# Fitting an antibody Fv to a winged helix-turn-helix regulator

The surface this Fv covers on its target, a winged helix-turn-helix transcriptional regulator, runs from a helical face across neighbouring strands and the loop between them. It is rich in arginine, with a few leucines and acidic side chains among the positive charges. Every structure and binding effect described here is inferred by computation, and none is measured.

Target sequence: MNSAIDKDSDDDRVFKALASPVRRRILDELKVSPRTTGSLCARFSELDRTTVLQHLRVLERAELVSGRKAGRERHLSLAPLPIKRIHDRWIGGYMNAAVDLLARLDGE

Starting Fv: VH: QVQLVQSGAEVKKPGASVKVSCKAFGYTFTDDEMHWVRQAPGQGLEWVGWIIPDDGDTNYAQKFQGRVTMTRDTSISTAYMELSRLRSDDTAVYYCAREDFWKDGFDIWGQGTMVTVSS VL: DIQMTQSPSSVSASVGDRVTIACRASESVDKILNWYQQRPGKAPQLLIYAAKTLQSGVPSRFSGSGSGTDFTLTINSLQPEDFATYYCQQAKTDPLTFGGGTKLEIK

A model of the two together, with the target as the first chain:
């Protein structure tokens, strides 16, 4: 197996992690500032603690969230490099195609 | 196969020290907290303290403060607990236990190390 | 320190019975309450964390409930392998503390 297939598998993990409204909301919160698990649980009051932690574990396995424990608190931070990787590899190039298409349609 | 493997049984005299090791297998040692729990013969479980392997930070139960030292060597994925000025009521099985970062519970335990303190 | 009181200290039961074990905390631990099973001569094993969530591989005949100060472990339809000692543990605040244990014996 060549390394391109292995990288696609890593990217699949990121895409699967992003395929949840709850997990995208978590990332939006962490984009603003680092937070504790307790702070995140308070922001997601419709979910119990274990459910929030399960989402965080999915994000951590996709390397989108990192954490450090201080006493009984978990301090969580956004890890944005996998998002940059999928943008560069899979998404950004389509922006150019979309811009080119709109230019052609306007010229008609 | 995540597991924790502890050093063998120890027999010590009062006033001595003991150092128990706990080697981690099958997971990233620096990702999770390591706890130490002891159990005197026929008795319940008693928390001794924790170490965070990533940075070496520790916290100990008050009754062990000043007598216990927890350390680790991340190059060999091993945690250590040293208990000094041993007395007969320190006779117990000493367990290491991993707390998964995303759980509040100890999901992997070592097999235990019997420490016997007698004259 | 948060004191954990377990009751009963022992219970005698038959295969197929339902058993309920209680755990009370001296102050609220929210849902940050764990249950462990310890068979004779073995290390404890995690059964339940976060008051009610089953650890991977734990049979569904085990269930946990409670929040705050009062918690319950229930074992439905006891099996021979369930005869062991059970401990609750709060993990909200250092020092982490365990209940005194409940020994479940075969009748």
């Amino acid at each position: 197996m060549n390394s391109a297939i292995d990288k696609d598998s890593d990217d699949d993990r990121v895409f699967k992690a992003l395929a949840s409204p709850v997990r995208r909301r978590i990332l939006d919160e962490l984009k603003v500032s680092p937070r504790t698990t307790g702070s995140l649980c308070a922001r997601f009051s419709e979910l119990d603690r274990t459910t929030v932690l399960q989402h965080l574990r999915v994000l951590e396995r996709a390397e989108l969230v990192s954490g450090r424990k201080a006493g009984r608190e978990r301090h969580l931070s956004l890890a944005p490099l996998p998002i940059k990787r999928i943008h560069d590899r899979w998404i950004g190039g389509y922006m150019n195609a979309a811009v080119d298409l709109l230019a052609r349609l306007d010229g008609e | 196969q995540v597991q924790l493997v502890q050093s063998g049984a120890e027999v010590k005299k009062p006033g001595a020290s003991v150092k128990v090791s706990c080697k981690a297998f099958g997971y990233t040692f620096t990702d999770d907290e390591m706890h130490w729990v002891r159990q005197a013969p026929g008795q319940g479980l008693e928390w001794v303290g924790w170490i965070i392997p990533d940075d070496g930070d520790t916290n100990y139960a008050q009754k062990f403060q000043g007598r216990v030292t927890m350390t680790r060597d991340t190059s060999i994925s091993t945690a250590y607990m040293e208990l000094s000025r041993l007395r007969s009521d320190d006779t117990a099985v000493y367990y290491c236990a991993r707390e998964d970062f995303w759980k509040d519970g100890f999901d992997i335990w070592g097999q235990g190390t019997m420490v016997t303190v007698s004259s | 320190d948060i004191q954990m009181t377990q009751s009963p200290s022992s219970v005698s039961a038959s295969v197929g019975d339902r058993v309920t074990i209680a755990c009370r905390a001296s102050e609220s631990v929210d849902k940050i309450l764990n249950w462990y099973q310890q068979r004779p001569g073995k290390a404890p094993q995690l059964l339940i964390y976060a008051a009610k969530t089953l650890q991977s591989g734990v049979p569904s005949r085990f269930s946990g409930s409670g929040s705050g100060t009062d918690f319950t472990l229930t074992i439905n339809s006891l099996q021979p392998e369930d005869f062991a000692t059970y401990y609750c543990q709060q993990a909200k605040t250092d020092p982490l503390t365990f209940g005194g244990g409940t020994k479940l014996e075969i009748k």

Numbering is sequential along each chain, without an antibody scheme. Binder residues are labelled heavy or light, and unlabelled residues belong to the target.

In the starting model, CDR-H3 lies across the middle of the site, with heavy F101 on the strands and heavy W102 between helix and strand. Acidic side chains from CDR-H1 and CDR-H3 meet R49, R57, K69, R72 and R74, while CDR-L3 rests against R72. Each round modifies the best design so far, which we call the reference.

## Round 1: heavy D31K/light T53N

Set against the starting Fv, the heavy D31K/light T53N variant is predicted to bind better. In CDR-H1, heavy D31 holds a negative charge near E60; lysine replaces that repulsion with packing and a salt bridge. In CDR-L2, light N53 still lies against T50 but lacks the threonine's hydrogen bond. Heavy W102 gains a hydrogen bond to E60 and light Y49 meets T50, while heavy K103 loses its backbone bond to R74.

The charge reversal is the likelier benefit, though neither substitution is tested alone. Both go into the new reference.

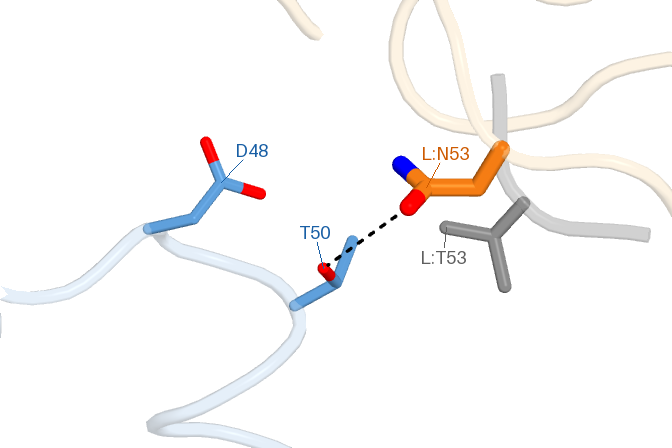
Light T53N near D48 and T50, with the old side chain gray, the new one orange and target residues blue. The close-ups each come from a single predicted structure, whose polar contacts are dashed; some don't hold up in repeat predictions, and the text doesn't count them.

## Round 2: heavy F101L/light K92R

Once heavy F101L/light K92R is introduced, the Fv becomes a weaker binder in the prediction. Leucine keeps the phenylalanine's contacts with G67, R68, K69 and R74, and light position 92 only grazes R72 with either side chain. Light D94 gains a salt bridge to R72, and light Y49 leaves T50.

These contacts hardly explain the loss, although a flat ring may cover the strands better than a branched chain. The reference stands.

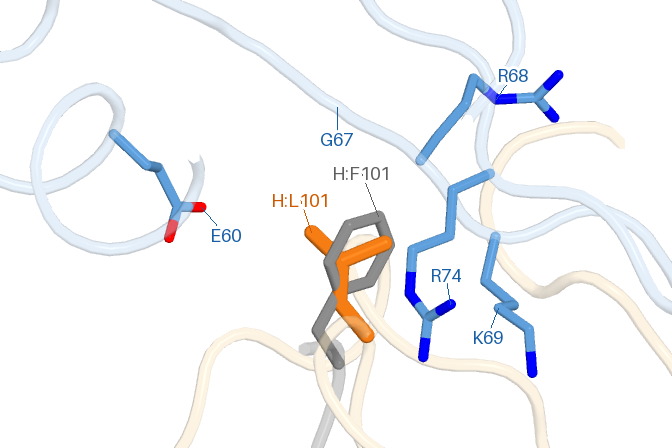
Heavy F101L with G67, R68, K69 and R74.

## Round 3: heavy D104S/light Y49A

For heavy D104S/light Y49A, the calculation gives much weaker binding. Heavy D104 in CDR-H3 forms salt bridges with R49 and R74, and the framework residue light Y49 leans on T50. Neither smaller replacement keeps a steady contact.

The damage spreads: heavy W102 comes off R74, light I32 off R49, and light K31 loses a salt bridge to D48. The aspartate may hold this arginine-rich region in place, but its share cannot be separated from the tyrosine's. Both substitutions are dropped.

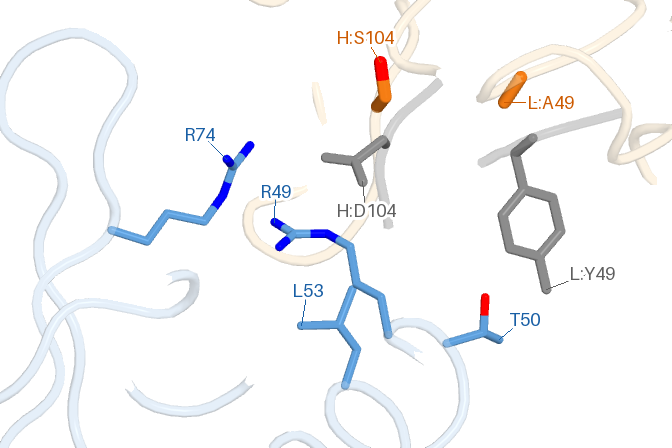
Heavy D104S/light Y49A with R49, T50, L53 and R74.

## Round 4: heavy F101R/heavy D104M

It would seem that heavy F101R/heavy D104M leaves predicted affinity far lower. The variant cannot be placed reliably on the target, so we can reason only from the old contacts. Arginine would bring positive charge to where the phenylalanine meets R68, K69 and R74, and methionine cannot form the aspartate's salt bridges to R49 and R74. Neither is kept.

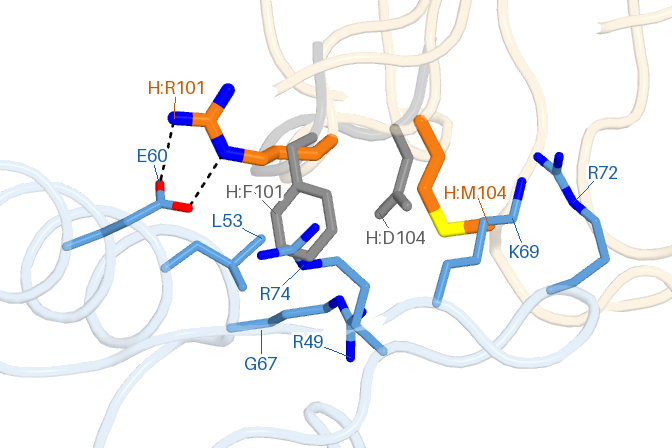
Heavy F101R/heavy D104M with target residues including R49, K69, R72 and R74.

## Round 5: heavy K103D

Compared with the reference, heavy K103D comes out inferior in modelled binding. This CDR-H3 lysine only brushes R57 and R74, whereas aspartate makes a salt bridge to R57, a hydrogen bond to Q54 and a backbone bond to R74.

The contacts therefore do not explain the result. Crowding another acid between heavy D100 and heavy D104 may have a cost, but that is conjecture. The substitution is set aside.

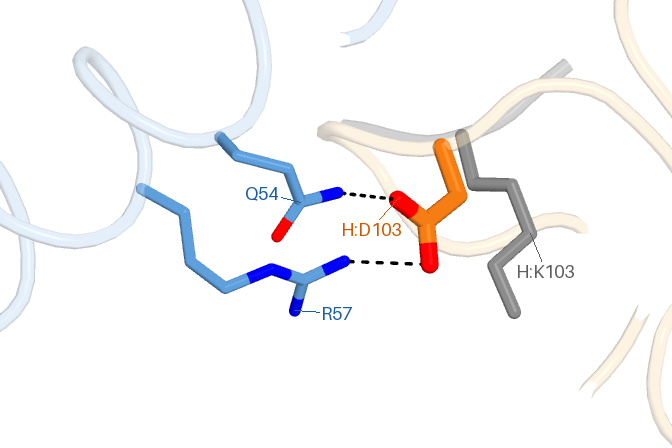
Heavy K103D beside Q54 and R57.

## Round 6: heavy D104N/light D94E

With heavy D104N/light D94E in place, the Fv is expected to bind less tightly. Asparagine has nearly the shape of aspartate but no charge, and the salt bridges to R49 and R74 give way to a hydrogen bond with R74. In CDR-L3, light E94 adds a salt bridge to its packing against R72.

Nearby, heavy F101 reaches L76, heavy W102 trades packing on R74 for a backbone bond, and light Y49 leaves T50. Plausibly, the gains do not repay the charge lost at heavy position 104. The reference is unchanged.

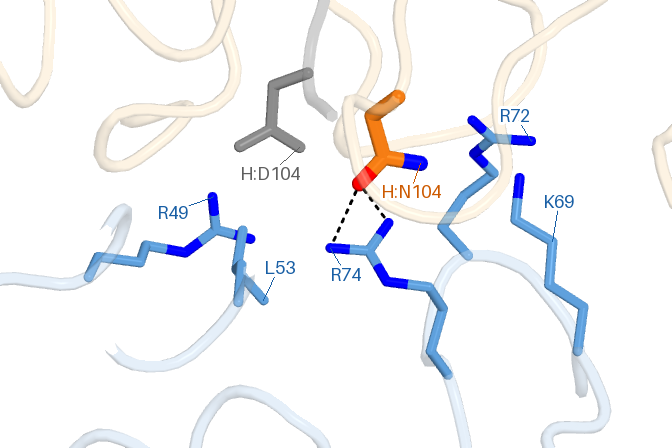
Heavy D104N among R49, L53, K69, R72 and R74.

## Round 7: heavy E33R

Computed binding for heavy E33R is far weaker. The CDR-H1 glutamate pairs with K69 and R72, and arginine puts a positive charge beside those same residues. It still touches K69 and finds a hydrogen bond to the G71 backbone, but the light chain loses packing at T50 and R72. Turning attraction into repulsion is the natural explanation, and the glutamate stays.

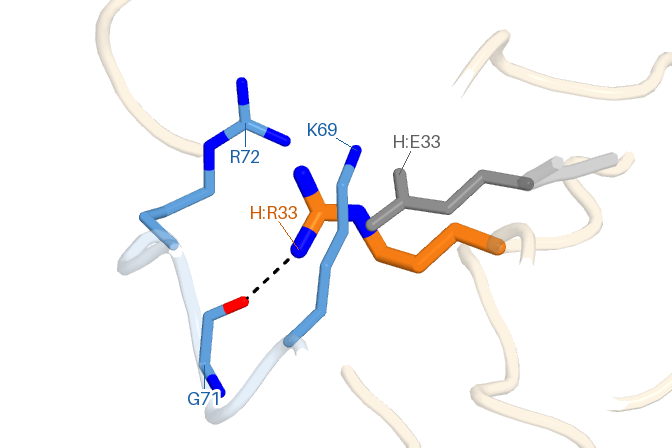
Heavy E33R next to K69, G71 and R72.

## Round 8: heavy D100Y/light K92V

Heavy D100Y/light K92V appears to lower predicted affinity sharply. No trustworthy pose emerges, so the new contacts are unknown. In the reference, heavy D100 forms a salt bridge with R57 on the helix, while light K92 scarcely reaches R72. That makes the lost acid the stronger suspect, without isolating it. Both substitutions are discarded.

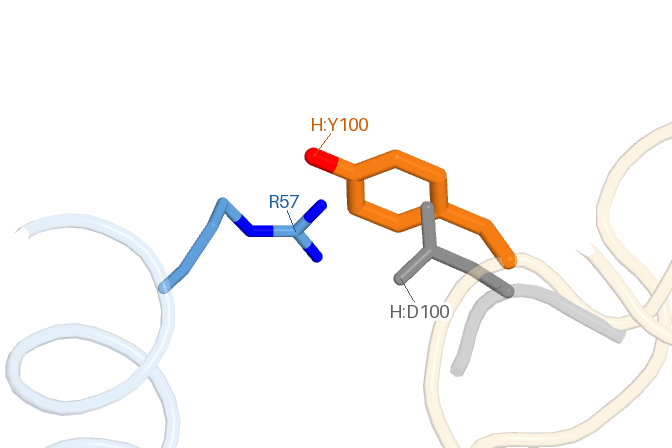
Heavy D100Y near R57, with the variant laid onto the earlier design's pose.

## Round 9: heavy K31G/heavy H35E

Against the reference, the heavy K31G/heavy H35E variant is computed to bind far worse. Both positions lie in CDR-H1. Glycine gives up the lysine's packing and salt bridge with E60, while glutamate turns the histidine's marginal contact with R72 into a salt bridge.

Light D94 also pairs with R72, but light A91 loses its backbone hydrogen bond to that arginine, and heavy W102 slips off R74. The new charge pairs apparently cannot cover these losses, and neither substitution goes forward.

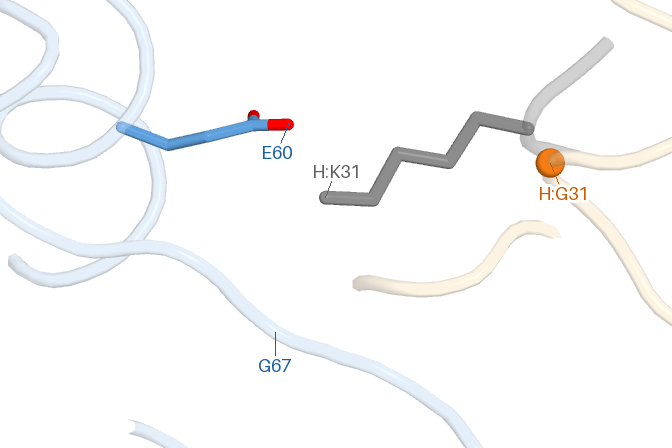
Heavy K31G with E60 and G67.

## Round 10: heavy W102N/heavy D104M

Once heavy W102N/heavy D104M is made, the modelled Fv binds about as tightly as before. The tryptophan lies against L56, R57, E60, R74 and L76, whereas asparagine holds no steady contact. Methionine abandons the aspartate's partners, R49 and R74, and rests on R57.

The Fv adopts a different pose here, so the tie probably reflects another way of sitting on the target. It does not show that either residue is dispensable in the original arrangement. We keep the reference.

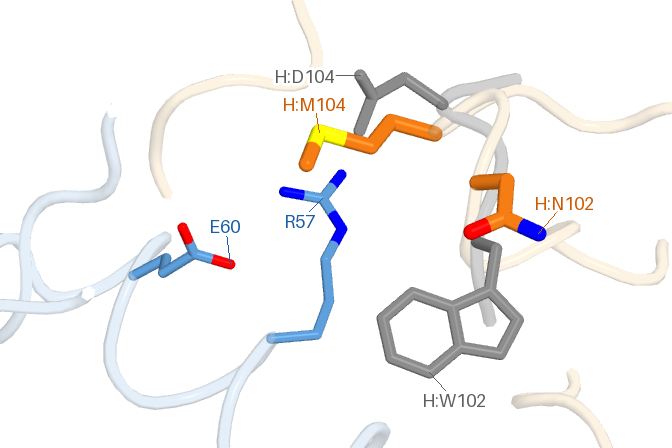
Heavy W102N/heavy D104M near R57 and E60, with the old binder laid onto the new pose.

## Round 11: heavy W102E

The prediction for heavy W102E is much weaker binding, and the complex has no dependable geometry. The tryptophan covers L56 and L76, lies along R57 and R74, and hydrogen-bonds to E60. Glutamate would remove that broad nonpolar surface and put an acid near E60. Basic as the site is overall, this patch seems to suit a large ring in the reference pose. The tryptophan stays.

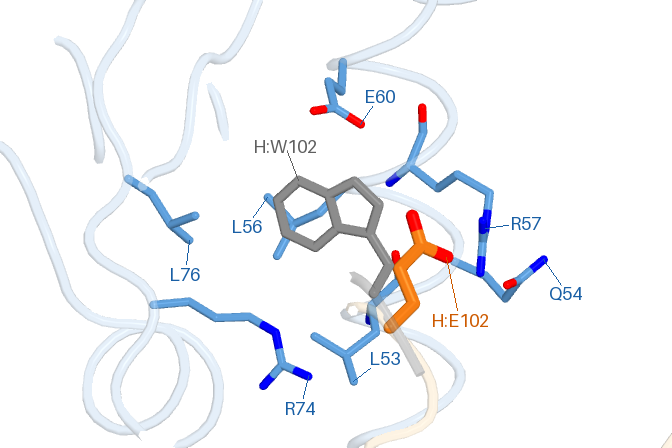
Heavy W102E near L56, R57, E60, R74 and L76, with the variant laid onto the earlier design's pose.

## Round 12: heavy E99D

It would seem from the model that heavy E99D leaves affinity lower. The shorter CDR-H3 acid still pairs with K69 and R72, but its neighbours rearrange. Heavy D104 picks up those same partners and heavy W102 reaches L53, while the salt bridges from heavy E33 to K69 and heavy D100 to R57 disappear, as does the contact of light Y49 with T50.

Glutamate's extra methylene may keep the wider charge network in register. It is retained.

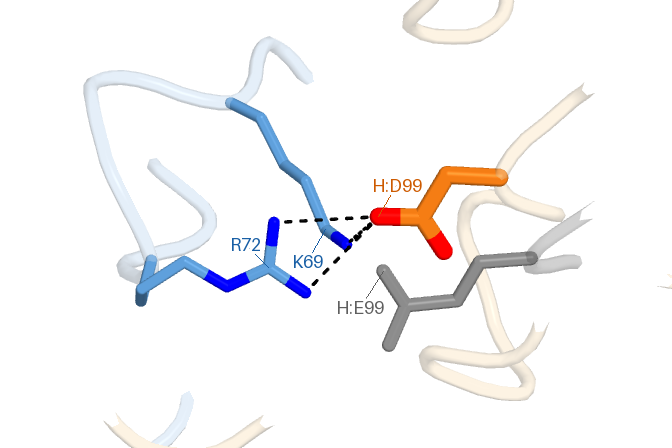
Heavy E99D with K69 and R72.

## Round 13: light T93D/light D94Y

Set beside the reference, light T93D/light D94Y is predicted to be the poorer binder. In CDR-L3, light position 93 remains at the fringe of R72. Light Y94 keeps the packing on R72, extends it to G71, and hydrogen-bonds to R72 and the G71 backbone.

Heavy D104 gains a salt bridge to R72, while light K31 loses its own to D48. The contacts offer no clear reason for the decline, and the pair is dropped.

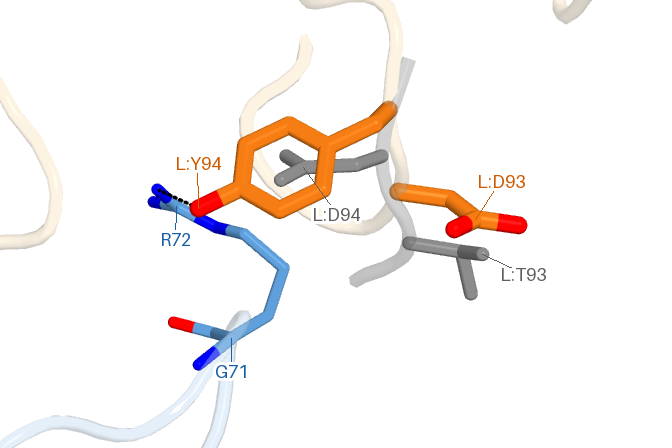
Light T93D/light D94Y beside G71 and R72.

## Round 14: heavy I52Y/heavy K103L

Introducing heavy I52Y/heavy K103L makes the Fv a tighter binder in the calculation. In CDR-H2, isoleucine touches only K69; tyrosine spreads onto R68 and hydrogen-bonds to the K69 backbone, and nearby heavy D55 gains a salt bridge to R68. Heavy L103 only skims R74, but it removes a positive charge from beside R57 and R74.

Better strand coverage, less repulsion or both could account for the gain, which comes even though light Y49 and light N53 leave T50. This variant becomes the reference.

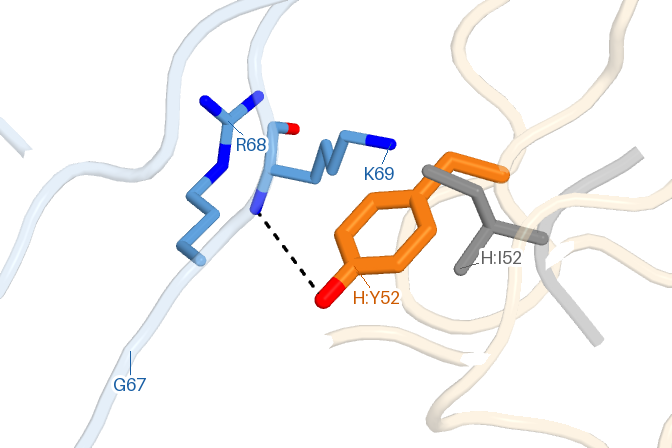
Heavy I52Y alongside G67, R68 and K69.

## Round 15: heavy H35E/heavy D57K

For heavy H35E/heavy D57K, computed binding is weaker. Heavy position 57 in CDR-H2 has no lasting target contact as either aspartate or lysine. Heavy E35 again forms a salt bridge with R72, which the histidine hardly reaches, and light A91 again loses its backbone bond to that arginine. The exchange may be unfavorable, though the charge reversal could also act from a distance. Neither substitution is adopted.

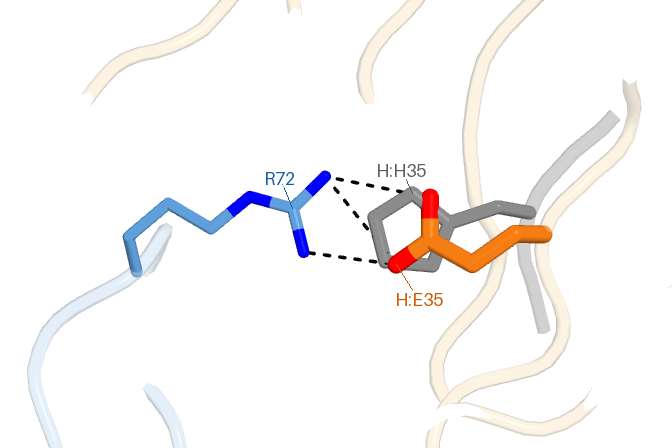
Heavy H35E beside R72.

## Round 16: heavy H35E

On its own, heavy H35E appears to leave predicted affinity lower. The salt bridge to R72 returns, heavy W50 meets R72, and heavy D54 and heavy D55 add contacts with R68.

Yet the light A91 backbone bond to R72 is lost, as in every variant carrying this glutamate. R72 already has acidic partners, and another may draw it out of a favorable position. The histidine stays.

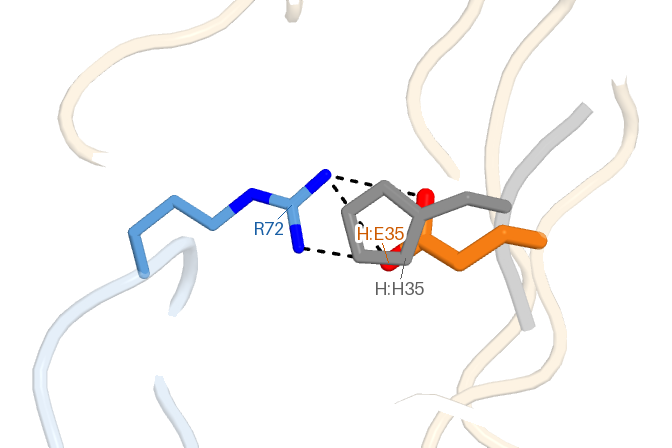
Heavy H35E as a single substitution, shown with R72.

## Round 17: heavy D100E

Compared with the reference, the heavy D100E variant is superior in predicted binding. Either acid at this CDR-H3 position forms a salt bridge with R57, so the contacts alone do not tell them apart. The longer side chain may reach the arginine with less strain. The substitution is carried forward.

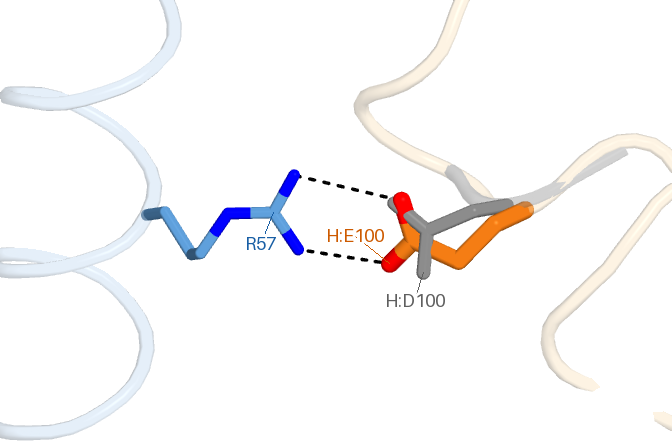
Heavy D100E beside R57.

## The resulting design and the target's preferences

The round 17 variant is the best overall and is predicted to bind far better than the starting Fv, although its interface is modelled with only moderate confidence. It carries heavy D31K/I52Y/D100E/K103L and light T53N.

Final Fv: VH: QVQLVQSGAEVKKPGASVKVSCKAFGYTFTKDEMHWVRQAPGQGLEWVGWIYPDDGDTNYAQKFQGRVTMTRDTSISTAYMELSRLRSDDTAVYYCAREEFWLDGFDIWGQGTMVTVSS VL: DIQMTQSPSSVSASVGDRVTIACRASESVDKILNWYQQRPGKAPQLLIYAAKNLQSGVPSRFSGSGSGTDFTLTINSLQPEDFATYYCQQAKTDPLTFGGGTKLEIK

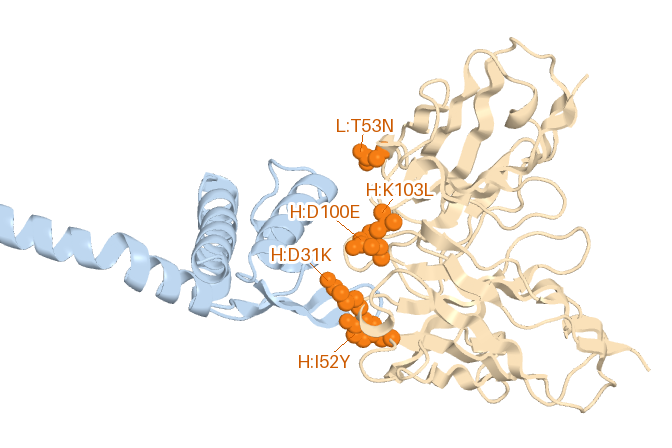
The whole final complex, with the target pale blue, the binder pale orange and side chains that differ from the start as orange spheres.

The predictions favor an aromatic centre surrounded by well-placed acids. Heavy F101 lies on the strands, heavy W102 covers the patch around L53, L56 and L76, and heavy W50 and heavy Y52 extend the cover to G71 and K69. Heavy E33 and heavy E99 engage K69 and R72, heavy E100 pairs with R57, and heavy D104 with R49 and R74. Length matters as well as charge, since glutamate is preferred to aspartate at heavy positions 99 and 100. The light chain supports R72, notably through the backbone of light A91.

Heavy K31, heavy Y52, heavy L103 and light N53 arrive in pairs, so their individual worth is uncertain, and the salt bridge from heavy K31 to E60 is not evident in the final model.

For this pose, the predictions argue against replacing the CDR-H3 aromatics, or neutralizing or reversing the acids around them. They also discourage extra acids at heavy positions 35 and 103: even on so basic a surface, a new salt bridge can accompany weaker predicted binding.